User: The target is a deaminase domain-containing protein from Aquimarina.

Target sequence: MQRVSTRSDIYEQSKIFPKERLKEFKKSFGKRNLASIKGNVGNKKYSGKIRRSGDEFEGNPIFDTYKVDKQGNIDVDGAWSREWDTEYVMLSEIAQSKGAVKGGVYPKVKGEIIISSELPYCVSCQGVIQDFSDMFPNLDVILIDGLR

Starting minibinder: MSKEEFYRKLDELEALAREILEKMGGNVSEETRQMFRAFMRLALQAGDYSPEEMEELKALLKEFLRKAPNLTDEEIEKYIDKFVDIVQ

Co-folded model of the target and the binder:
Amino acid sequence: MQRVSTRSDIYEQSKIFPKERLKEFKKSFGKRNLASIKGNVGNKKYSGKIRRSGDEFEGNPIFDTYKVDKQGNIDVDGAWSREWDTEYVMLSEIAQSKGAVKGGVYPKVKGEIIISSELPYCVSCQGVIQDFSDMFPNLDVILIDGLR
Amino acid sequence: MSKEEFYRKLDELEALAREILEKMGGNVSEETRQMFRAFMRLALQAGDYSPEEMEELKALLKEFLRKAPNLTDEEIEKYIDKFVDIVQ
Repeated sequence: MQRVSTRSDIYEQSKIFPKERLKEFKKSFGKRNLASIKGNVGNKKYSGKIRRSGDEFEGNPIFDTYKVDKQGNIDVDGAWSREWDTEYVMLSEIAQSKGAVKGGVYPKVKGEIIISSELPYCVSCQGVIQDFSDMFPNLDVILIDGLR
Repeated sequence: MSKEEFYRKLDELEALAREILEKMGGNVSEETRQMFRAFMRLALQAGDYSPEEMEELKALLKEFLRKAPNLTDEEIEKYIDKFVDIVQ
């Protein structure tokens, strides 16, 4: 069963706080990724409010990240750590809210989330998303990345 | 707006962005191209602009276009007019 899917649903993305997304994008002019999560994880609902990169996840690490450069190359000169990526932080906070620890699997957690990003998902963020989905095997994860 | 109309306008906007980026050539990085395409898409998605909001968007687009040394003021205004026609 495929639990992580990517769909080009920019039309549905257009309905999620569109003026707020534009306003926040202009502040950083694309230097900080904007992402949001909408849906539910168990009883907890997520509205799709915009999150800017640069916040730090607080707590013991739950997911691994990689150093990735602008072209997606791992561990090369000019690559940087991606523990500050918005998707990493948001997914870590969700996992933490369910009491998760690295390597855990929690099949009783159910729901569906739609992750939206204004910029393409780098290989580190793709890895975090896959690890998150593996950790919550009965949670559906849908990705929208602004591409067609 | 309908899903069909949205994607038609998105097609027009992507064609406009492609034309602009071709005119800017190697003067823009891949990162800058991604930011510009994201800006154009977000502008279409936001919609329903007040006159003040539209003037702000036009000013931002004009600032970006002025980075292209080979665009005249007349060409810049033409691109801005096309942008407005698509996103309003």

Advisor: All structures and outcomes here come from prediction, not from measurement.

User: The first step gives the binder tryptophan in place of Gln45, glutamate in place of Ala46 and tryptophan in place of Asp48. What happens?

Advisor: Gln45 hydrogen-bonds to target Ile10, Gln13 and Arg21, Ala46 touches target Pro18, Lys19 and Leu22, and Asp48's backbone bonds to that lysine. The mutations are predicted to diminish binding. No reliable pose emerges, but tryptophan may fit poorly in glutamine's polar network.

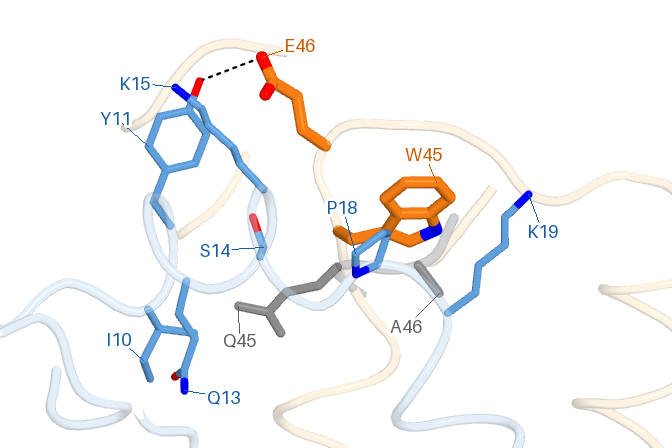
Tryptophan in place of Gln45 and glutamate in place of Ala46, with old side chains gray, new ones orange, and target residues including Gln13 and Lys19 blue. These views use one predicted model apiece and draw its polar contacts as dashes; the discussion ignores those that don't recur across predictions.

User: Back on the starting design, what about valine in place of Phe6, phenylalanine in place of Tyr7 and arginine in place of Glu56?

Advisor: Both old rings, on the binder's first helix, lean on target Tyr11, while Glu56 pairs with target Lys26. Computed binding goes down sharply. The new contacts are uncertain, though a smaller side chain at 6 and a positive charge facing lysine could both hurt.

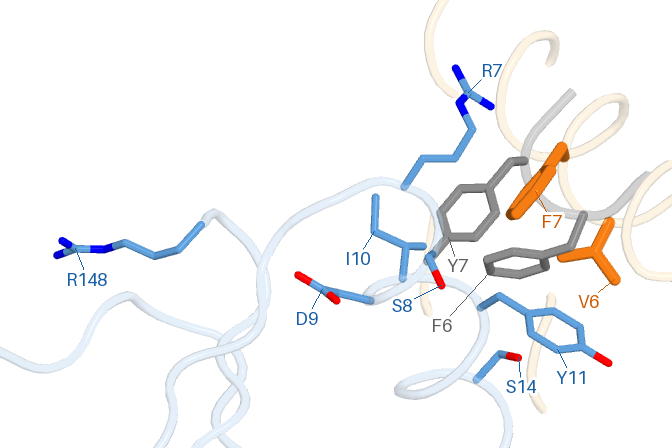
Valine in place of Phe6 and phenylalanine in place of Tyr7, near target Ile10 and Tyr11.

User: And arginine in place of Tyr7, arginine in place of Gln34 and glutamate in place of Asp48?

Advisor: The originals meet target Tyr11, Pro120 and Lys19, respectively. This variant comes out far behind in the prediction and cannot be placed reliably. Extra arginines may suit this lysine- and arginine-rich surface poorly.

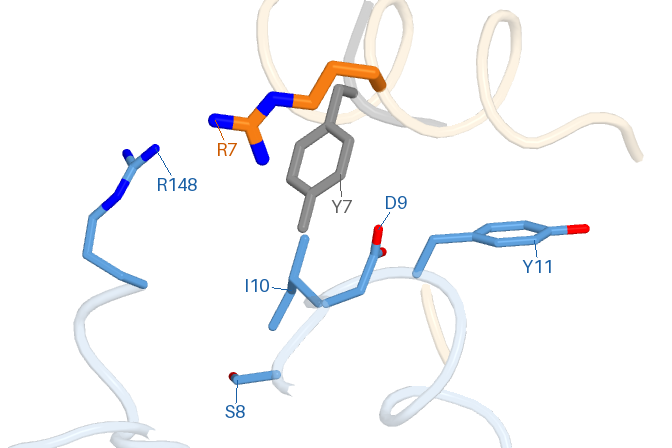
Arginine in place of Tyr7, near target Ile10 and Tyr11.

User: How about tyrosine in place of Glu14, aspartate in place of Glu31 and phenylalanine in place of Arg41?

Advisor: Glu14 grazes target Arg148. On the binder's second helix, Glu31 and Arg41 form salt bridges with target Lys70 and Glu118. The result is expected to be a much weaker binder. Its pose is unresolved, but losing the bridge to Glu118 is a plausible cost.

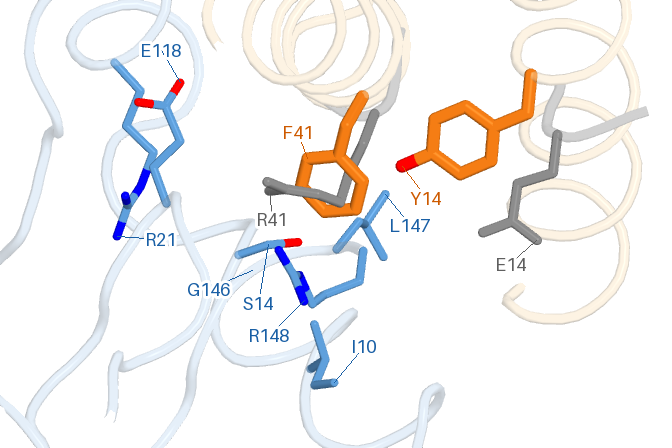
Phenylalanine in place of Arg41 and tyrosine in place of Glu14, with target Glu118 and Arg148.

User: What follows from aspartate in place of Leu10, tryptophan in place of Leu42 and isoleucine in place of Leu57?

Advisor: Leu42 nestles among target Arg21, Leu22, Phe25 and Glu118, while the other two hardly reach the target. Computed binding goes down, with no dependable pose. Tryptophan might crowd that site, or aspartate might unsettle the binder's first helix.

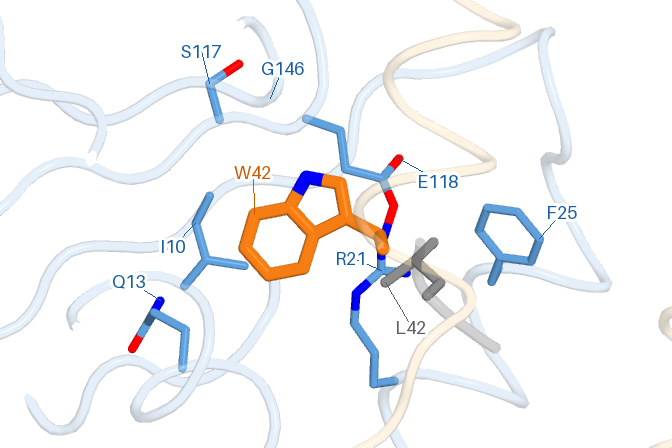
Tryptophan in place of Leu42, near target Arg21, Phe25 and Glu118.

User: What about leucine in place of Glu14, methionine in place of Gln45 and proline in place of Gly47?

Advisor: Glu14 and Gly47 only brush target Arg148 and Lys19, whereas Gln45 holds its hydrogen-bond network. This step is predicted to diminish binding greatly. The arrangement is unclear, but methionine would presumably forfeit those bonds, and proline could strain the binder's loop.

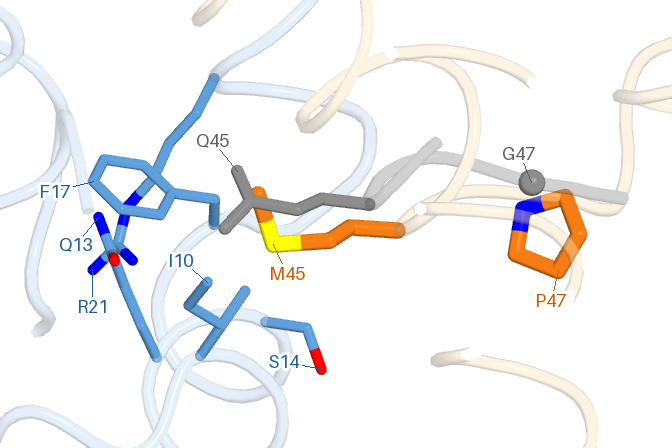
Methionine in place of Gln45 and proline in place of Gly47, with target Gln13 and Arg21.

User: And glutamine in place of Lys3 with glycine in place of Ala38?

Advisor: Lys3 rests on target Tyr11, and Ala38 on target Phe25. The pair comes out behind in the prediction. Without a trustworthy pose, one guess is that glycine removes a useful methyl group and loosens the helix.

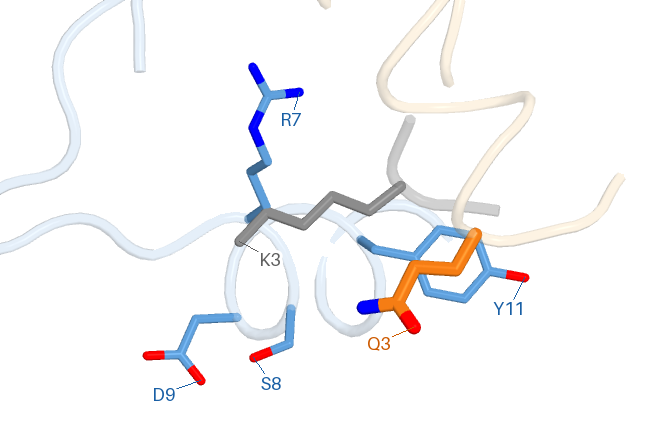
Glutamine in place of Lys3, near target Ser8 and Tyr11.

User: How does glutamate in place of Ala46 fare with tyrosine in place of Leu60?

Advisor: Ala46 sits against target Pro18, Lys19 and Leu22, and Leu60 against target Lys26. This is expected to be a weaker binder. Its contacts are unsettled, but glutamate may be too large and polar for alanine's niche, despite the nearby lysine.

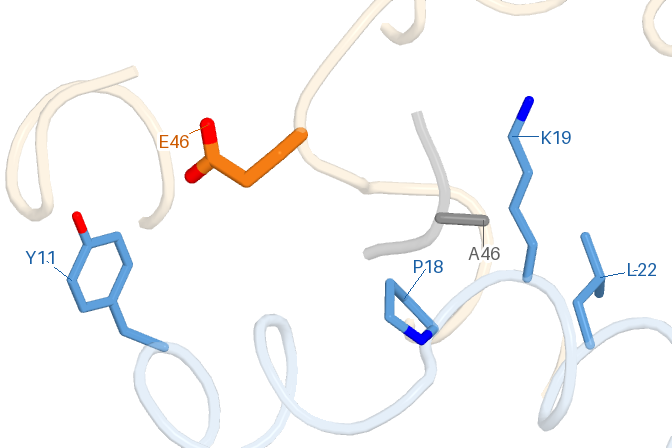
Glutamate in place of Ala46, laid onto the earlier design's pose near target Pro18, Lys19 and Leu22.

User: What of phenylalanine in place of Met1, glutamate in place of Phe6 and glutamine in place of Leu42?

Advisor: Met1's backbone bonds to target Tyr11, Phe6 covers target Ile10, Tyr11 and Ser14, and Leu42 fills the site by target Leu22 and Phe25. Computed binding goes down steeply, and no clear pose results. Polar replacements probably undermine both hydrophobic patches.

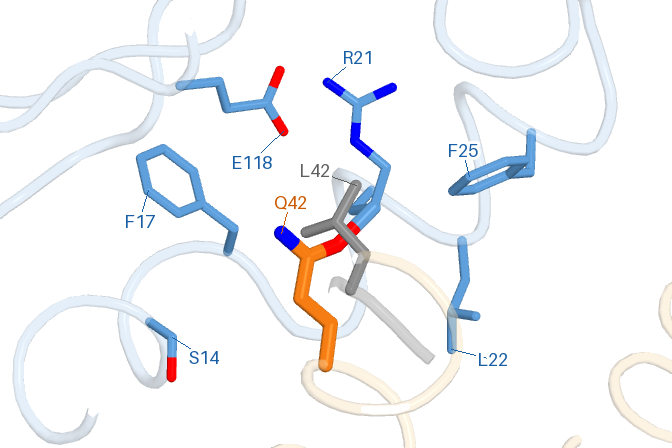
Glutamine in place of Leu42, beside target Leu22 and Phe25.

User: What about tyrosine in place of Phe6 and aspartate in place of Leu57?

Advisor: Phe6 covers that same patch around target Tyr11, while Leu57, on the binder's third helix, just skims target Leu22 and Lys26. The pair is predicted to boost binding greatly and becomes the baseline. Binder Tyr6 keeps target Tyr11 and Ser14, and Asp57 forms a salt bridge with target Lys26. Turning a marginal contact into a charge pair is a likely benefit, though neither mutation is tested alone.

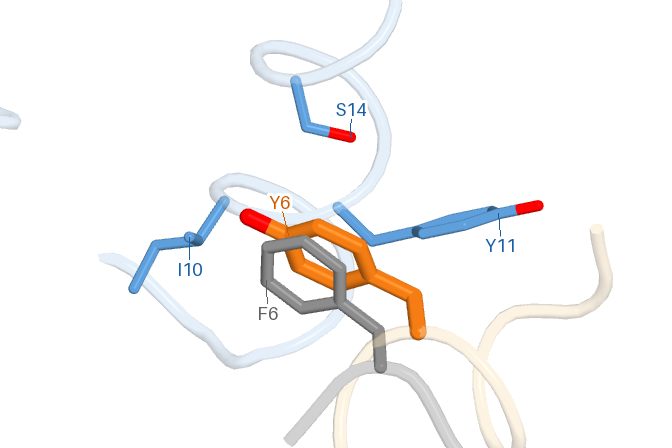
Tyrosine in place of Phe6, with target Ile10, Tyr11 and Ser14.

User: On that baseline, what about phenylalanine in place of Tyr7, glutamate in place of Met35 and lysine in place of Glu74?

Advisor: Tyr7 now touches target Arg7 and Ile10, bonding to the arginine's backbone. Met35 meets target Gly30, and Glu74 has no steady target partner. The variant comes out far behind in the prediction. Its placement is uncertain, but burying a charge against the target's Gly30 loop could be costly.

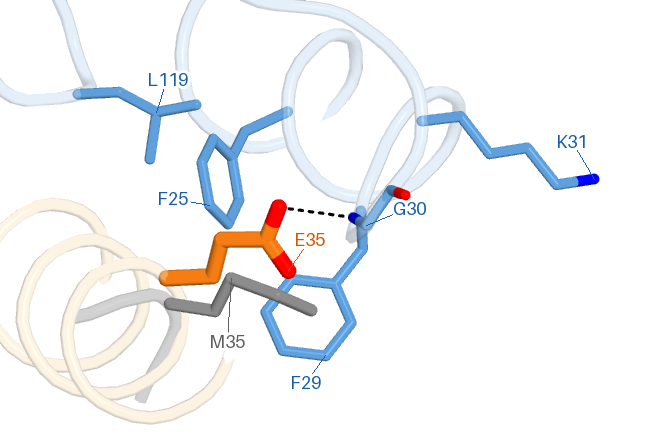
Glutamate in place of Met35, near target Phe25, Phe29 and Gly30.

User: And leucine in place of Ala38, isoleucine in place of Gln45 and glutamate in place of Ala46?

Advisor: Ala38 touches target Phe25, Gln45 bonds to target Arg21, and Ala46 meets target Lys19 and Leu22. A much weaker binder is expected. No convincing pose shows why, though enlarging both alanines may hold the helix off the target.

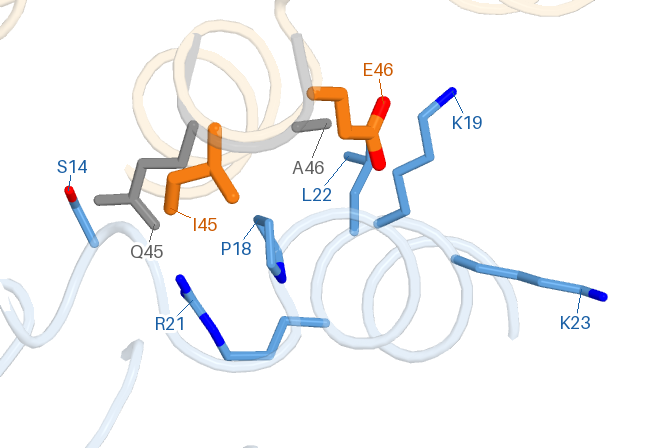
Isoleucine in place of Gln45 and glutamate in place of Ala46, laid onto the earlier design's pose near target Lys19, Arg21 and Leu22.

User: How about phenylalanine in place of Tyr7, serine in place of Met35 and phenylalanine in place of Leu60?

Advisor: Tyr7 lies against target Arg7 and Ile10, Met35 against target Gly30, and Leu60 against target Lys26. Computed binding goes up, making this the baseline. Binder Phe7 keeps packing without the hydrogen bond. Ser35 bonds to target Gly30's backbone and touches target Phe25 and Phe29. Binder Phe60, Phe36 and Phe64 also gather around Phe29, and this aromatic cluster may outweigh the lost bridge between binder Glu56 and target Lys26.

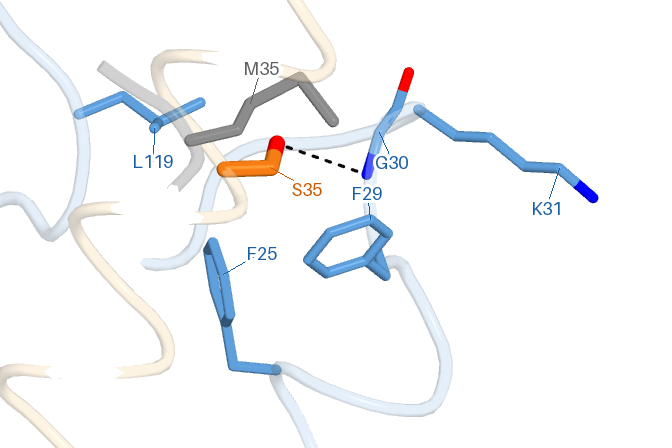
Serine in place of Met35, near target Phe25, Phe29 and Gly30.

User: What comes of glutamine in place of Glu31, leucine in place of Thr32 and glutamate in place of Gln45?

Advisor: Glu31 now only grazes target Gly30 and Lys70, Thr32 brushes target Phe29, and Gln45 bonds to target Arg21. This step comes out ahead in the prediction and is carried forward. Binder Gln31 bonds to target Gly30's backbone, Leu32 settles on target Phe29 as binder Phe36 recedes, and Glu45 forms a salt bridge with target Arg21. Any of these closer matches could contribute.

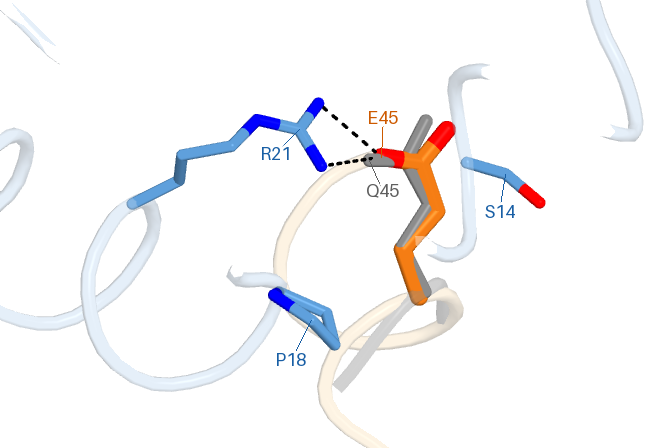
Glutamate in place of Gln45, with target Ser14, Pro18 and Arg21.

User: What about methionine in place of Phe7, tyrosine in place of Phe39 and lysine in place of Arg41?

Advisor: Phe7 touches target Arg7 and Ile10, Phe39 touches target Leu22 and Lys26, and Arg41 grips both the side chain and backbone of target Glu118. The mutations are predicted to diminish binding severely. Binder Lys41 keeps the salt bridge but loses the backbone bond, Met7 lets go of target Ile10, and Tyr39 adds target Phe25. The two losses may be responsible, since arginine offers more hydrogen-bond donors and phenylalanine a broader face.

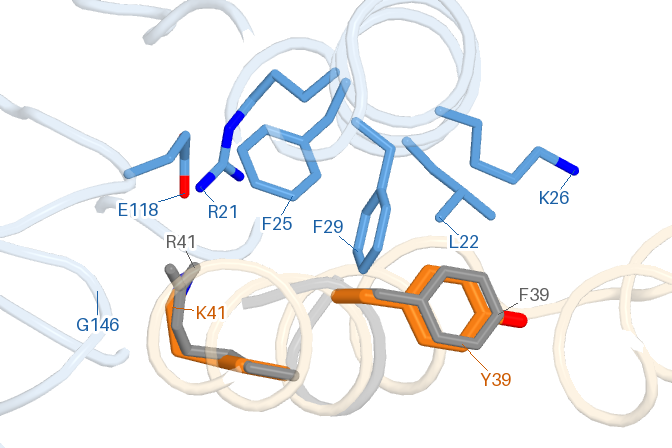
Lysine in place of Arg41 and tyrosine in place of Phe39, with target Leu22, Phe25 and Glu118.

User: And valine in place of Leu42, histidine in place of Glu45 and glutamate in place of Asp48?

Advisor: Leu42 and Glu45 both engage target Arg21, by packing and by charge, while Asp48's backbone bonds to target Lys19. Computed binding goes down a long way. That backbone bond survives, but neither Val42 nor His45 holds Arg21, and the histidine moves to target Pro18 and Lys19. Abandoning the arginine is a likely cause.

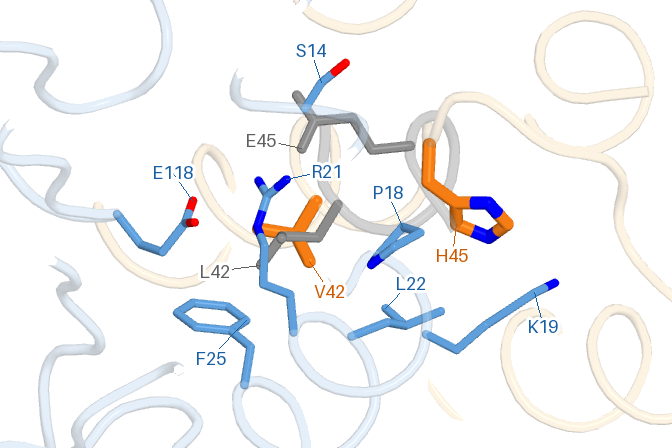
Valine in place of Leu42 and histidine in place of Glu45, with target Pro18, Lys19 and Arg21.

User: How do alanine in place of Ser35, tyrosine in place of Phe36 and asparagine in place of Glu45 fare?

Advisor: Ser35 bonds to target Gly30, Phe36 skims target Phe29, and Glu45 pairs with target Arg21. The variant is expected to be a weaker binder. Ala35 and Asn45 keep their packing but lose the hydrogen bond and salt bridge. Gains such as binder Tyr36 meeting target Phe29 apparently do not compensate.

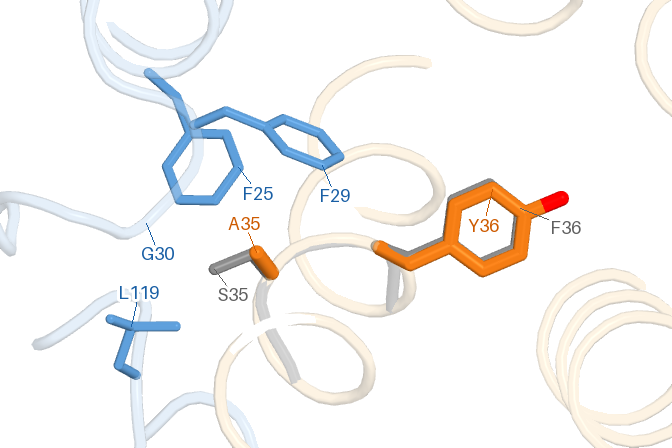
Alanine in place of Ser35 and tyrosine in place of Phe36, near target Phe29 and Gly30.

User: What about tyrosine in place of Phe7, histidine in place of Gln34 and alanine in place of Phe36?

Advisor: Phe7 meets target Arg7 and Ile10, Gln34 rests on target Pro120, and Phe36 scarcely reaches target Phe29. Computed binding is about unchanged, so the baseline stays. The replacements keep similar packing, and binder Tyr7 gains a bond to target Arg7's backbone while Ser35 loses its bond to target Gly30. These positions may be tolerant, or the effects may cancel.

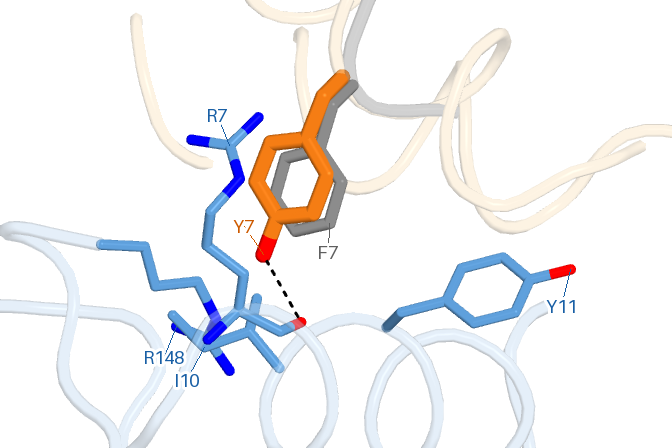
Tyrosine in place of Phe7, with target Arg7, Ile10 and Tyr11.

User: Which design is best overall?

Advisor: It is the baseline from the fourteenth step, expected to be a much stronger binder than the start. It carries the new residues Tyr6, Phe7, Gln31, Leu32, Ser35, Glu45, Asp57 and Phe60.

Final sequence: MSKEEYFRKLDELEALAREILEKMGGNVSEQLRQSFRAFMRLALEAGDYSPEEMEEDKAFLKEFLRKAPNLTDEEIEKYIDKFVDIVQ

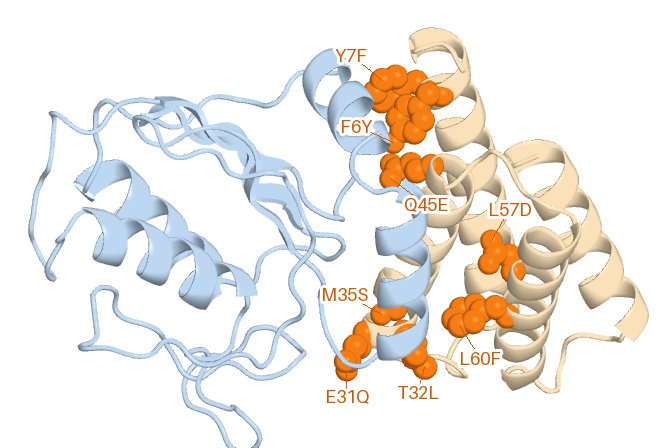
The whole final complex, with the target pale blue, the binder pale orange and side chains that differ from the start as orange spheres.

User: What does this target want from a binder?

Advisor: The predictions favor hydrophobic packing bordered by matched charges, although the mutations come in groups, so individual roles are inferred. On the binder's second helix, Phe39 and Leu42, flanked by small alanines at 38 and 46, cover target Leu22 and Phe25. Aromatic rings at binder positions 6 and 7 cover target Ile10 and Tyr11, while binder Leu32, Phe60 and Phe64 surround target Phe29.

Around these patches, the predictions favor acidic side chains at binder positions 45, 53 and 57, facing target Arg21, Lys19 and Lys26, and arginine at 41 for target Glu118. Neutral hydrogen-bond donors at binder positions 31 and 35 suit the backbone of target Gly30. In the binder, they argue against enlarging the two alanines, replacing Arg41 or Leu42, removing the ring at 6, putting glutamate at 35, or leaving position 45 unable to bond with target Arg21.